The target is a response regulator receiver protein from Cyanophyceae.

Target sequence: MTTRRILVVDDEEFIQEIVQSCFEDIAGWDVITASSGKEGLVKAMKEQPDAIVLDMMMPEMDGMTFLRYLKADPNIQSIPVVLITAKVDFTEPMRLLSLGVAGAIAKPFDPILLVDQVCNYLGW

Starting antibody Fv, numbered sequentially along each chain: VH: QVQLQQWGAGLLKPSETLSLTCAVYGGSLDDHAWSWIRQPPGKGLEWIGEIFLGRIKIYNPSLKSRVTMSVDTSKNQFSLKVSSVTAADTAVYFCARGKDGSTFPLVWGKGTTVTVSS VL: QSVLTQPPSASGTPGQRVSISCSGSSSNIGLNFVWWYQQLPGTAPKLLIFDDNQRPSGVPDRFSGSKSGTSASLAISGLRSEDEADYYCAAEDYITLEPVFGTGTKVTVL

Structure prediction before any mutation:
């Protein structure tokens, strides 16, 4: 039985806390949080999580720029990403395919369903 | 306030290696994207490459085989090398720092004119 | 290599409004914010607009940006002689992983 390590990248502390509680309490996952894209990339390199849950709408570095840097670094480029986003355009299948992410979850999300949605996208 | 000072040899012969250095004052190479951008005479801007967090390097695919960028953290400098130059590499070369987490520059060096003789 | 296409030139008289288009694709303008740069003769480019429509400190509000689909536009209202410059749009391309600059527009004040 392998404990999963998830990096949650979201600048909203309240959202981070909800997502972290869902992943820790329901799934038993090891959760790492980052409040900015820069912090997220540093922690992805250092901690090598099994997946990243990423907010597309962040100040200073948006999620698209985060994905660009992630794809550019051989040591982290293979880490699967699930988006959590208020942007409806990023939940459409054609846009998900073009981004190369495993899936997307719309904000607001249902905390009861969150773990199952992430697992379905990641094949866990 | 961040300031960039750039230098390097401005006149080269074909097949030589272009080498430019950009020194950073009032900021850290551990933050932001640090890039090189060139502009041939009378033409538009062409991004050459960048380094993010002193580690993540991305190069223009059309130049990638000839381009190397590096960081010297002890001197707070980053550098560009372009090997096997031709007349097509004649341009003004700018170093730059991205705005916040973006690749797109807010702070630019003054430019270094590089001429490759025919 | 991806290209953002701009008209090569635009002109107006002082006080007029000039608009500059920038055409891209779904992998650049369609997914990413558009940036605009002004380049006065003999100088480095200067950031005018970031994130589609935001102005950095010190850029007058007569410069405005907008975006629709895979196209963007820079508008200069109240045109002044000092606005005579080259203007470049820019966006990241998610497929090639490169920032792409537009072909450039020379604005002439008549």
């Amino acid at each position: 039985m392998t404990t999963r390590r998830i990096l949650v990248v979201d600048d909203e502390e309240f959202i981070q806390e909800i997502v972290q509680s869902c992943f820790e309490d329901i799934a038993g996952w090891d959760v790492i949080t980052a409040s900015s894209g820069k912090e997220g990339l540093v922690k992805a390199m250092k901690e090598q999580p099994d997946a990243i849950v990423l907010d597309m709408m962040m100040p200073e570095m948006d999620g698209m720029t985060f994905l660009r840097y992630l794809k550019a670094d051989p040591n982290i480029q293979s880490i699967p990403v699930v988006l959590i986003t208020a942007k409806v355009d990023f939940t459409e299948p054609m846009r998900l395919l073009s981004l190369g992410v495993a899936g997307a979850i719309a904000k607001p999300f249902d905390p009861i369903l969150l773990v199952d949605q992430v697992c379905n996208y990641l094949g866990w | 306030q961040v300031q960039l000072q750039q230098w390097g040899a401005g006149l080269l012969k074909p097949s030589e290696t272009l080498s430019l250095t950009c020194a950073v004052y009032g900021g850290s190479l551990d933050d932001h994207a640090w890039s090189w951008i060139r502009q041939p005479p009378g033409k538009g801007l062409e991004w050459i490459g960048e380094i993010f967090l002193g580690r993540i390097k991305i190069y223009n695919p059309s130049l990638k085989s000839r381009v190397t960028m590096s960081v010297d953290t002890s001197k707070n400098q980053f550098s560009l090398k372009v090997s096997s130059v031709t007349a097509a590499d004649t341009a003004v070369y700018f170093c730059a720092r991205g705005k916040d987490g973006s690749t797109f520059p807010l702070v630019w060096g003054k430019g270094t004119t590089v001429t490759v003789s025919s | 290599q991806s290209v953002l296409t701009q008209p090569p030139s635009a002109s107006g008289t002082p006080g007029q409004r000039v608009s500059i288009s920038c055409s891209g694709s779904s992998s650049n303008i369609g997914l990413n914010f558009v940036w605009w740069y002004q380049q006065l003769p003999g100088t480095a480019p200067k950031l005018l607009i970031f994130d589609d429509n935001q102005r950095p400190s010190g850029v007058p509000d007569r410069f405005s940006g907008s975006k629709s689909g895979t196209s963007a536009s820079l508008a200069i209202s109240g045109l002044r002689s000092e606005d005579e410059a080259d203007y470049y749009c820019a966006a990241e391309d998610y497929i090639t992983l490169e920032p792409v600059f537009g072909t450039g527009t020379k604005v002439t004040v008549l």

All structures and binding changes here are computed predictions, not measurements.

## Candidate 1: VH Thr103Ala

Problem: What happens when VH Thr103Ala trims a side chain in CDR-H3?

Solution: Predicted binding is essentially unchanged. The threonine rests against target Arg68, while alanine only grazes that residue and target Tyr69, suggesting that this packing contributes little. The starting design remains the current lead.

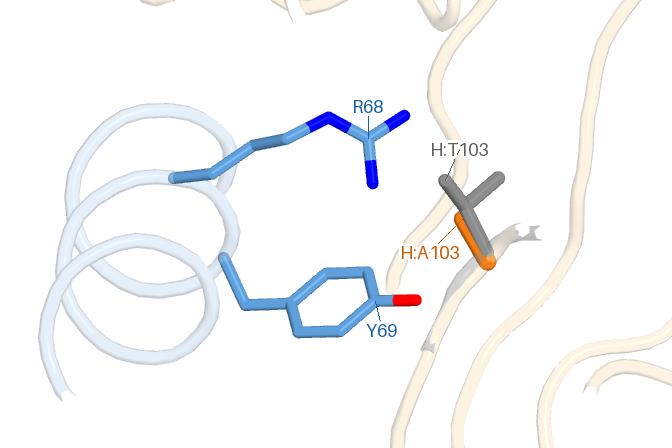
VH Thr103Ala beside target Arg68 and Tyr69, with the old side chain gray, the new one orange and target residues blue. Dashes in these pictures mark polar contacts in a single prediction; a bond that most other predictions lack is treated as absent in the text.

## Candidate 2: VH Glu50Phe

Problem: VH Glu50Phe trades an acid for an aromatic ring in CDR-H2. How does it fare?

Solution: It scores far below the current lead. Glutamate forms a salt bridge with target Arg68 and a hydrogen bond to target Tyr69. Phenylalanine lies against both but can make neither bond, and new hydrogen bonds from CDR-H3 apparently fail to compensate.

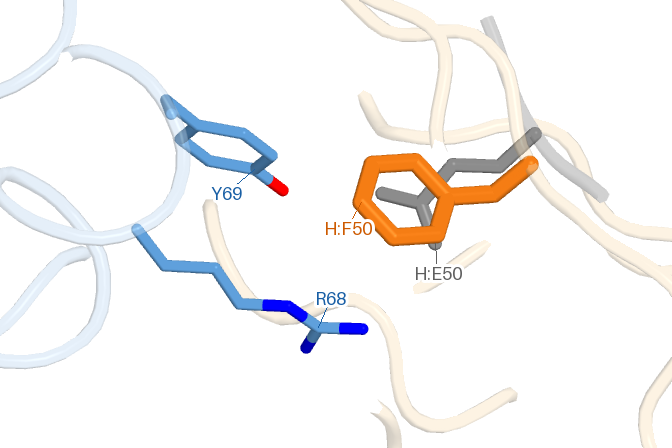
VH Glu50Phe with target Arg68 and Tyr69.

## Candidate 3: VH Phe52Leu

Problem: VH Phe52Leu keeps a CDR-H2 position hydrophobic but removes its ring. What follows?

Solution: Predicted binding is reduced. Phenylalanine spans target Leu41, Met61 and Tyr69, whereas leucine no longer reaches Leu41. VL Leu31 also loses touch with target Met64. The larger ring probably fills its hydrophobic patch more completely.

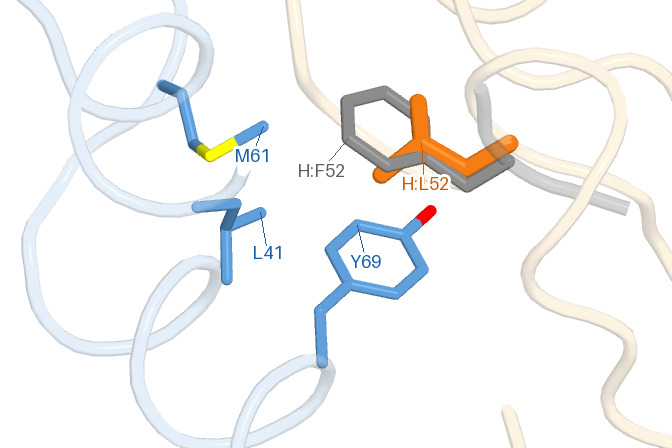
VH Phe52Leu with target Leu41, Met61 and Tyr69.

## Candidate 4: VL Gly30Asp + VL Asn32Phe

Problem: What comes of adding an acid and a ring to CDR-L1 with VL Gly30Asp + VL Asn32Phe?

Solution: Predicted binding is improved, and both swaps enter the current lead. The old residues hardly engage the target. Now the aspartate pairs with target Arg95, and the phenylalanine settles against target Met64 and Arg68. VL Glu92 also gains a hydrogen bond to target Thr65, though VH Ile58 and Thr103 slip off target Arg68. Charge pairing and added packing are both plausible causes, and this candidate cannot separate them.

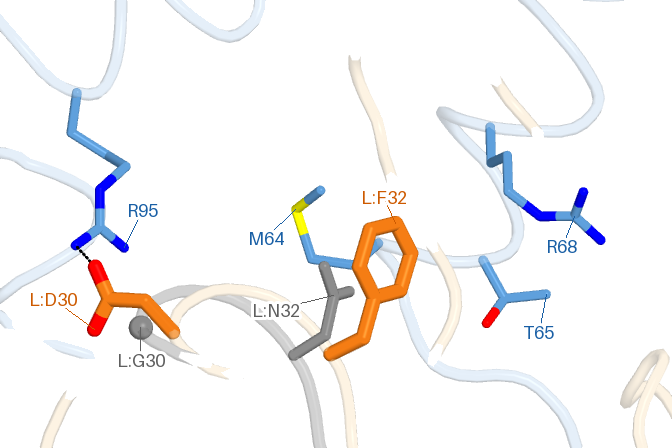
VL Gly30Asp + VL Asn32Phe with target Met64, Thr65, Arg68 and Arg95.

## Candidate 5: VH Gly101Asp

Problem: VH Gly101Asp puts an acid in place of a CDR-H3 glycine. What is the effect?

Solution: The swap is predicted to be harmful. Glycine shares a backbone hydrogen bond with target Glu60. Aspartate reaches target Lys38 and Met61, but loses that bond and brings its negative charge near Glu60. The bridge from VL Asp30 to target Arg95 also disappears. Repulsion and lost bonds may together outweigh the new packing.

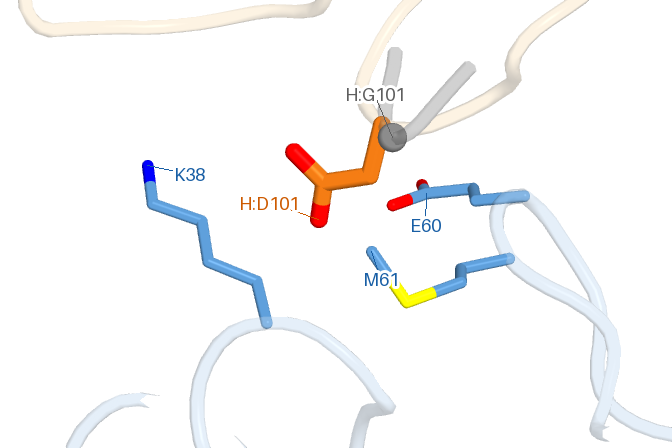
VH Gly101Asp with target Lys38, Glu60 and Met61.

## Candidate 6: VH Ile56Val + VL Glu92Gln

Problem: VH Ile56Val + VL Glu92Gln shortens a CDR-H2 side chain and neutralizes one in CDR-L3. Where does the pair land?

Solution: It scores far below the current lead. Glutamine keeps the hydrogen bond to target Thr65 but not the salt bridge to target Arg68, and valine exchanges target Met45 for Ala72. The binder shifts, and the bridges from VH Glu50 to target Arg68 and VL Asp30 to target Arg95 break too. Lost charge pairing is a likely cause, though neither swap is tested alone.

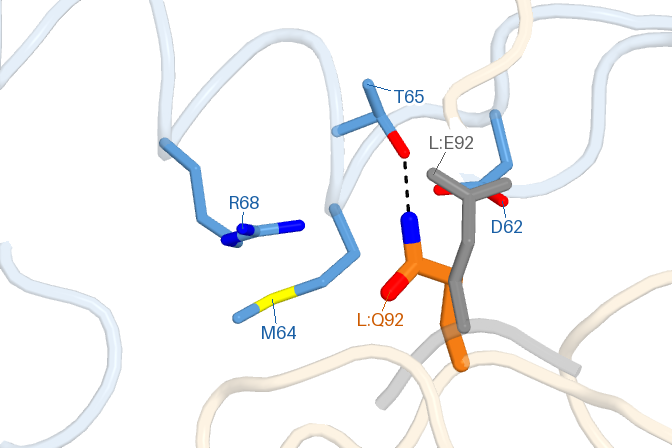
VL Glu92Gln with target Asp62, Met64, Thr65 and Arg68, the old binder overlaid on the new pose.

## Candidate 7: VL Pro99Ile

Problem: How does the design respond when VL Pro99Ile replaces a CDR-L3 proline?

Solution: It scores above the current lead and takes its place. Both residues merely brush target Arg68, so direct contact does not explain the gain. VL Tyr94 acquires a backbone hydrogen bond to target Lys71, while VL Leu97 stops packing against target Arg68. Removing proline's backbone constraint may let the loop settle differently.

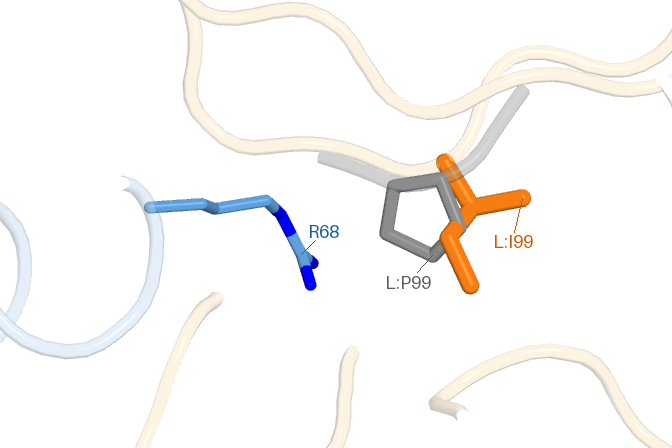
VL Pro99Ile with target Arg68.

## Candidate 8: VH Leu53Gly + VL Tyr94Phe

Problem: VH Leu53Gly + VL Tyr94Phe removes a CDR-H2 side chain and a CDR-L3 hydroxyl. What results?

Solution: The pair is predicted to be harmless, but is not carried forward. Glycine gives up leucine's contact with target Lys38, which VH Phe52 picks up. At VL 94, the hydrogen bond to the backbone of target Leu99 goes, yet the ring still lies against target Met64, Leu67, Arg68, Lys71 and Leu99. The hydroxyl appears dispensable.

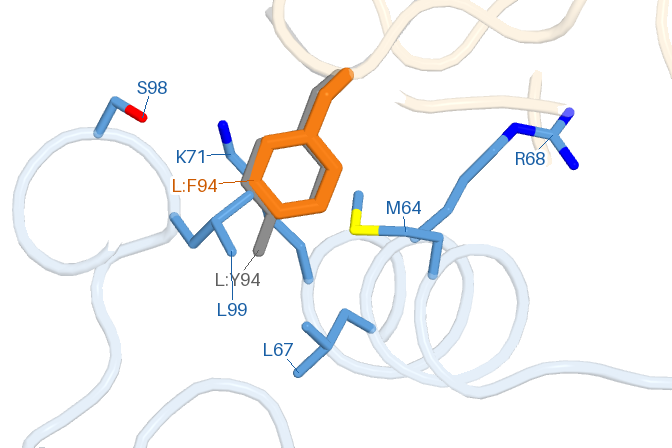
VL Tyr94Phe with target Met64, Leu67, Arg68, Lys71 and Leu99.

## Candidate 9: VH Asp100Gly + VH Gly101Asp

Problem: What if VH Asp100Gly + VH Gly101Asp moves an acid one step along CDR-H3?

Solution: Predicted binding stays about the same, and the current lead stands. Both old residues only skim the target in this lead, as does the new glycine. The new aspartate touches target Glu60 and Met61 and forms a salt bridge with target Lys38. That bridge, or removal of the neighboring acid, may explain the contrast with candidate 5, although the lead has also changed since then.

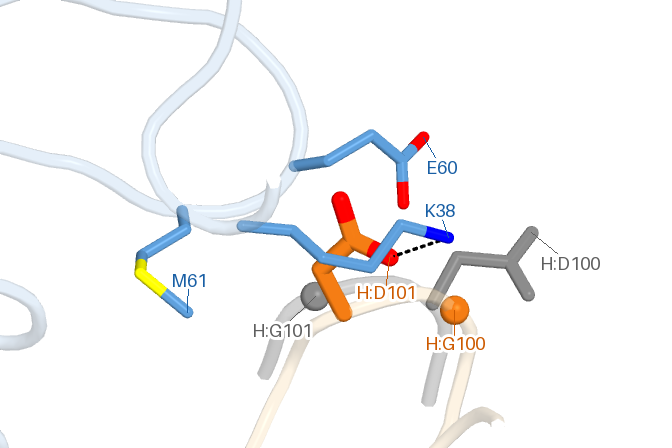
VH Asp100Gly + VH Gly101Asp with target Lys38, Glu60 and Met61.

## Candidate 10: VL Phe32Ser + VL Ile99Tyr

Problem: VL Phe32Ser + VL Ile99Tyr takes a ring from CDR-L1 and adds one to CDR-L3. How does it compare?

Solution: It scores below the current lead. Serine has no lasting contact where phenylalanine covers target Met64 and Arg68, and VL Leu31 parts from target Leu99. Tyrosine, like isoleucine, scarcely meets target Arg68. The lost CDR-L1 packing is the more visible explanation, but either swap could contribute.

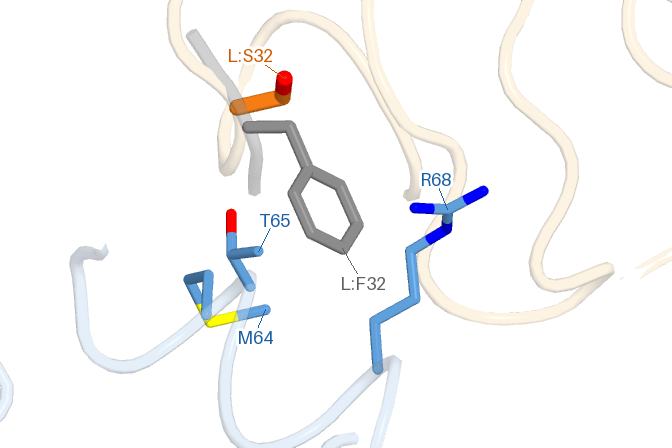
VL Phe32Ser with target Met64, Thr65 and Arg68.

## Candidate 11: VL Glu92Leu

Problem: What does VL Glu92Leu do by making an acidic CDR-L3 position hydrophobic?

Solution: It reduces predicted binding. Leucine still touches target Arg68, but forfeits the salt bridge to it and the hydrogen bond to target Thr65. VL Phe32 and Tyr94 also come away from that arginine. This lone swap supports the idea that the site favors an acid.

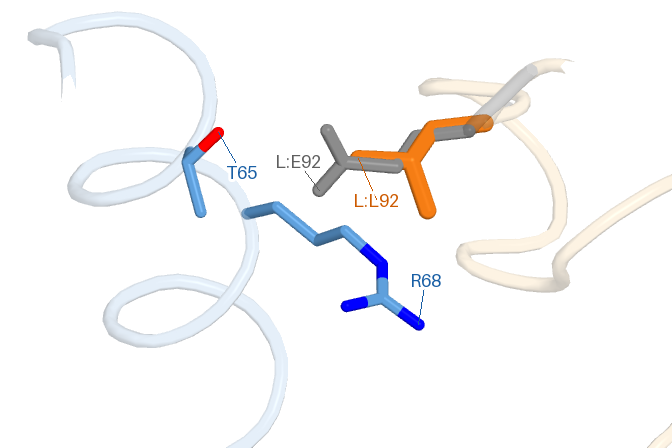
VL Glu92Leu with target Thr65 and Arg68.

## Candidate 12: VH Gly101Ile + VL Tyr94Val

Problem: VH Gly101Ile + VL Tyr94Val puts branched side chains into CDR-H3 and CDR-L3. What is the outcome?

Solution: Predicted binding is greatly reduced. Valine retains only target Lys71 from the broad patch that tyrosine covers, and the position's hydrogen bonds vanish. Isoleucine adds contact with target Lys38 and Glu60. Losing the ring probably matters, though a greasy side chain between charged residues may also carry a cost.

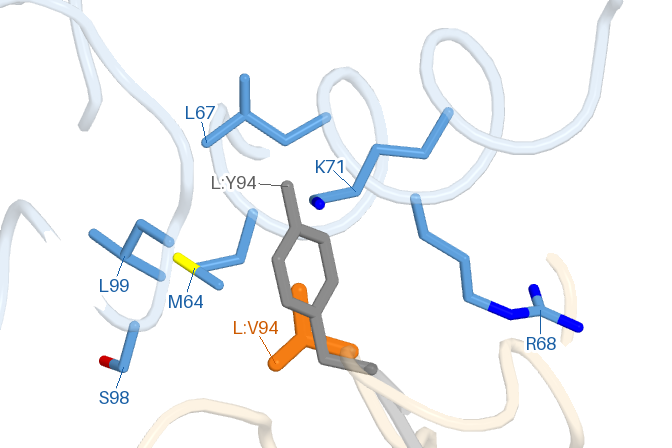
VL Tyr94Val with target Met64, Leu67, Arg68, Lys71 and Leu99.

## Candidate 13: VH Thr103Ala + VL Tyr94Phe

Problem: VH Thr103Ala + VL Tyr94Phe removes hydroxyls from CDR-H3 and CDR-L3. How does the pair fare?

Solution: It scores about level with the current lead, which stays. Alanine drops a hydrogen bond to target Tyr69, and phenylalanine drops one to the backbone of target Leu99. The ring's packing and the backbone bond to target Lys71 survive, again suggesting that VL 94 can do without its hydroxyl.

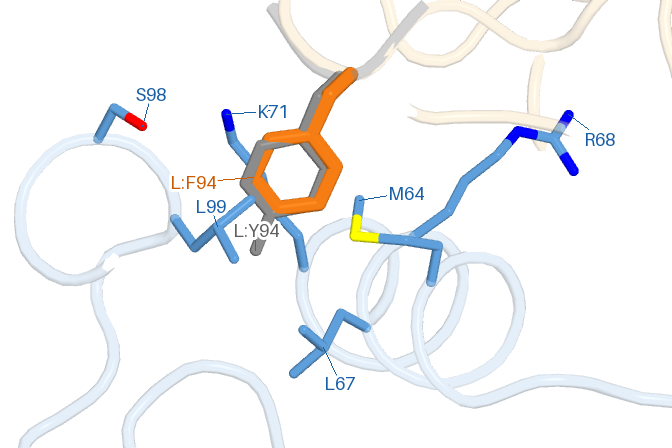
VL Tyr94Phe among target Met64, Leu67, Arg68, Lys71 and Leu99.

## Candidate 14: VL Phe32Trp

Problem: What happens when VL Phe32Trp enlarges a CDR-L1 ring?

Solution: The swap is predicted to be harmful. Tryptophan keeps target Met64, reaches target Met56, Met57, Lys87 and Phe90, and hydrogen bonds to target Asp62. However, it leaves target Arg68, and VL Glu92 loses its hold on target Thr65. The wider footprint seems to be worth less than the arrangement it disturbs.

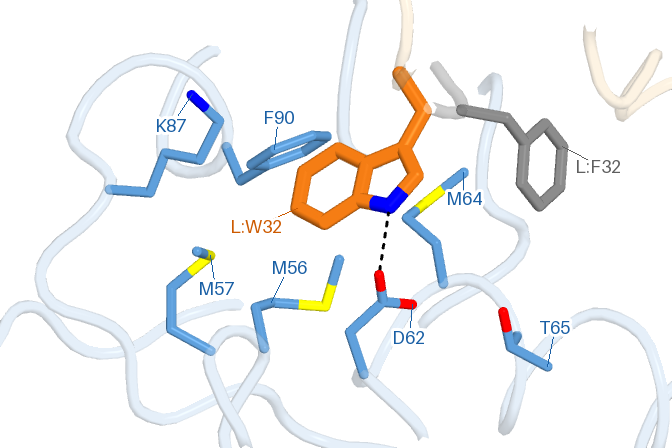
VL Phe32Trp with target Met56, Met57, Asp62, Met64, Thr65, Lys87 and Phe90.

## Candidate 15: VH Gly101His + VL Phe32Val

Problem: VH Gly101His + VL Phe32Val adds bulk to CDR-H3 and trims CDR-L1. What follows?

Solution: The pair scores below the current lead. Histidine leans on target Lys38 and Met61, while valine holds target Met64 but misses Arg68. VL Glu92 loses its bridge to that arginine, and VL Leu31 leaves target Met64 and Leu99. A looser VL contact surface may be responsible, but the swaps cannot be judged separately.

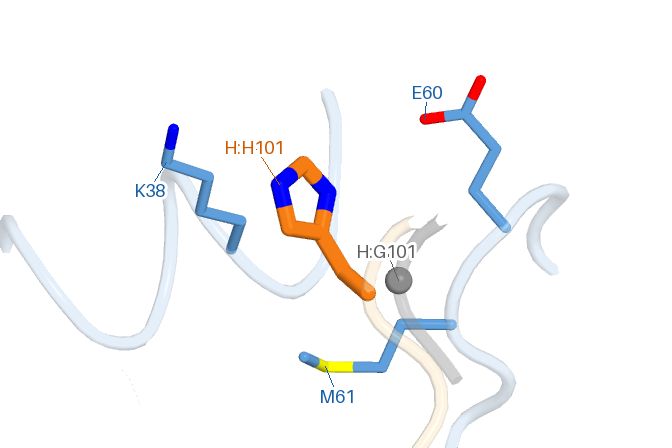
VH Gly101His with target Lys38, Glu60 and Met61.

## Candidate 16: VL Tyr94Gly

Problem: How does the design respond when VL Tyr94Gly removes a CDR-L3 side chain?

Solution: Predicted binding is reduced. The backbone hydrogen bond to target Lys71 persists, but the side chain's contacts with target Met64, Leu67, Arg68, Lys71 and Leu99 are gone. Since phenylalanine is tolerated here, the missing ring is the likely cause.

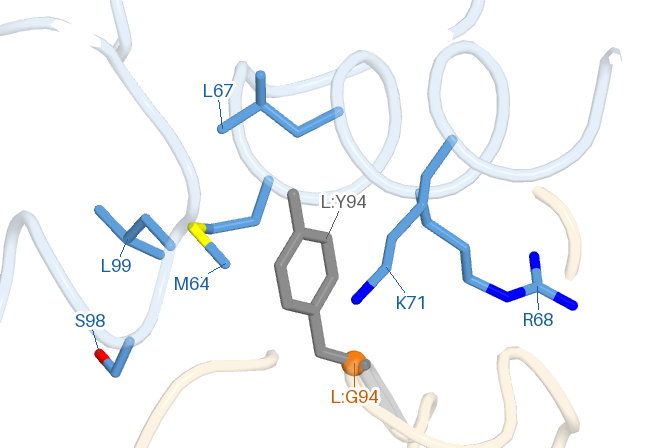
VL Tyr94Gly with target Met64, Leu67, Arg68, Lys71 and Leu99.

## Candidate 17: VH Arg55His

Problem: VH Arg55His replaces a long, charged CDR-H2 side chain with a compact ring. What is the effect?

Solution: Predicted binding is about unchanged, and the swap is not kept. Arginine lies along target Met45, which histidine only brushes, so this contact seems to matter little.

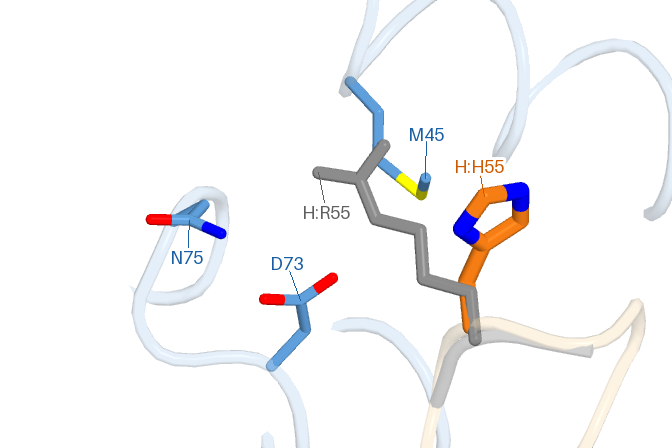
VH Arg55His with target Met45, Asp73 and Asn75.

## What the predictions favor

The best design is candidate 7, carrying VL Gly30Asp + VL Asn32Phe + VL Pro99Ile. It scores far above the start, and its interface is predicted with confidence.

Final sequence: VH: QVQLQQWGAGLLKPSETLSLTCAVYGGSLDDHAWSWIRQPPGKGLEWIGEIFLGRIKIYNPSLKSRVTMSVDTSKNQFSLKVSSVTAADTAVYFCARGKDGSTFPLVWGKGTTVTVSS VL: QSVLTQPPSASGTPGQRVSISCSGSSSNIDLFFVWWYQQLPGTAPKLLIFDDNQRPSGVPDRFSGSKSGTSASLAISGLRSEDEADYYCAAEDYITLEIVFGTGTKVTVL

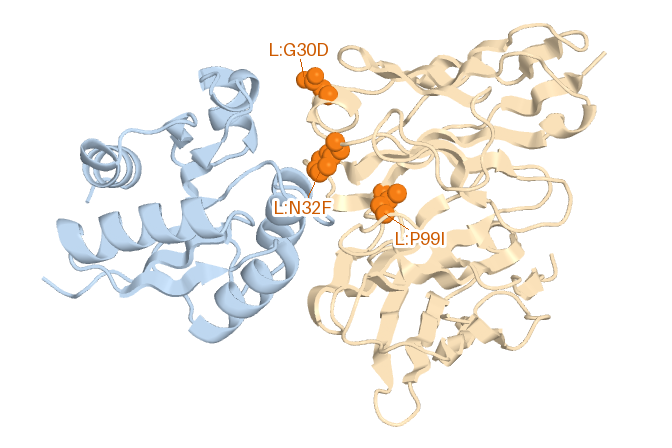
The final complex, with the target pale blue, the binder pale orange and side chains that differ from the start as orange spheres.

The predictions favor a binder organized around target Arg68, with acids at VH 50 and VL 92 pairing with its charge. Aromatic rings cover the surface nearby: phenylalanine at VH 52 over target Leu41, Met61 and Tyr69, phenylalanine at VL 32 over target Met64 and Arg68, and tyrosine or phenylalanine at VL 94 across the patch that includes target Leu67 and Leu99. Isoleucine is preferred to proline at VL 99, perhaps through loop shape. Aspartate at VL 30 complements target Arg95, though its own contribution is untested.

VH 53, 55 and 103 appear tolerant of the swaps tried. The predictions argue against removing either acid beside target Arg68, shrinking those rings, or enlarging VL 32 to tryptophan. Glycine remains the cautious choice at VH 101, since no candidate with a side chain there improves predicted binding.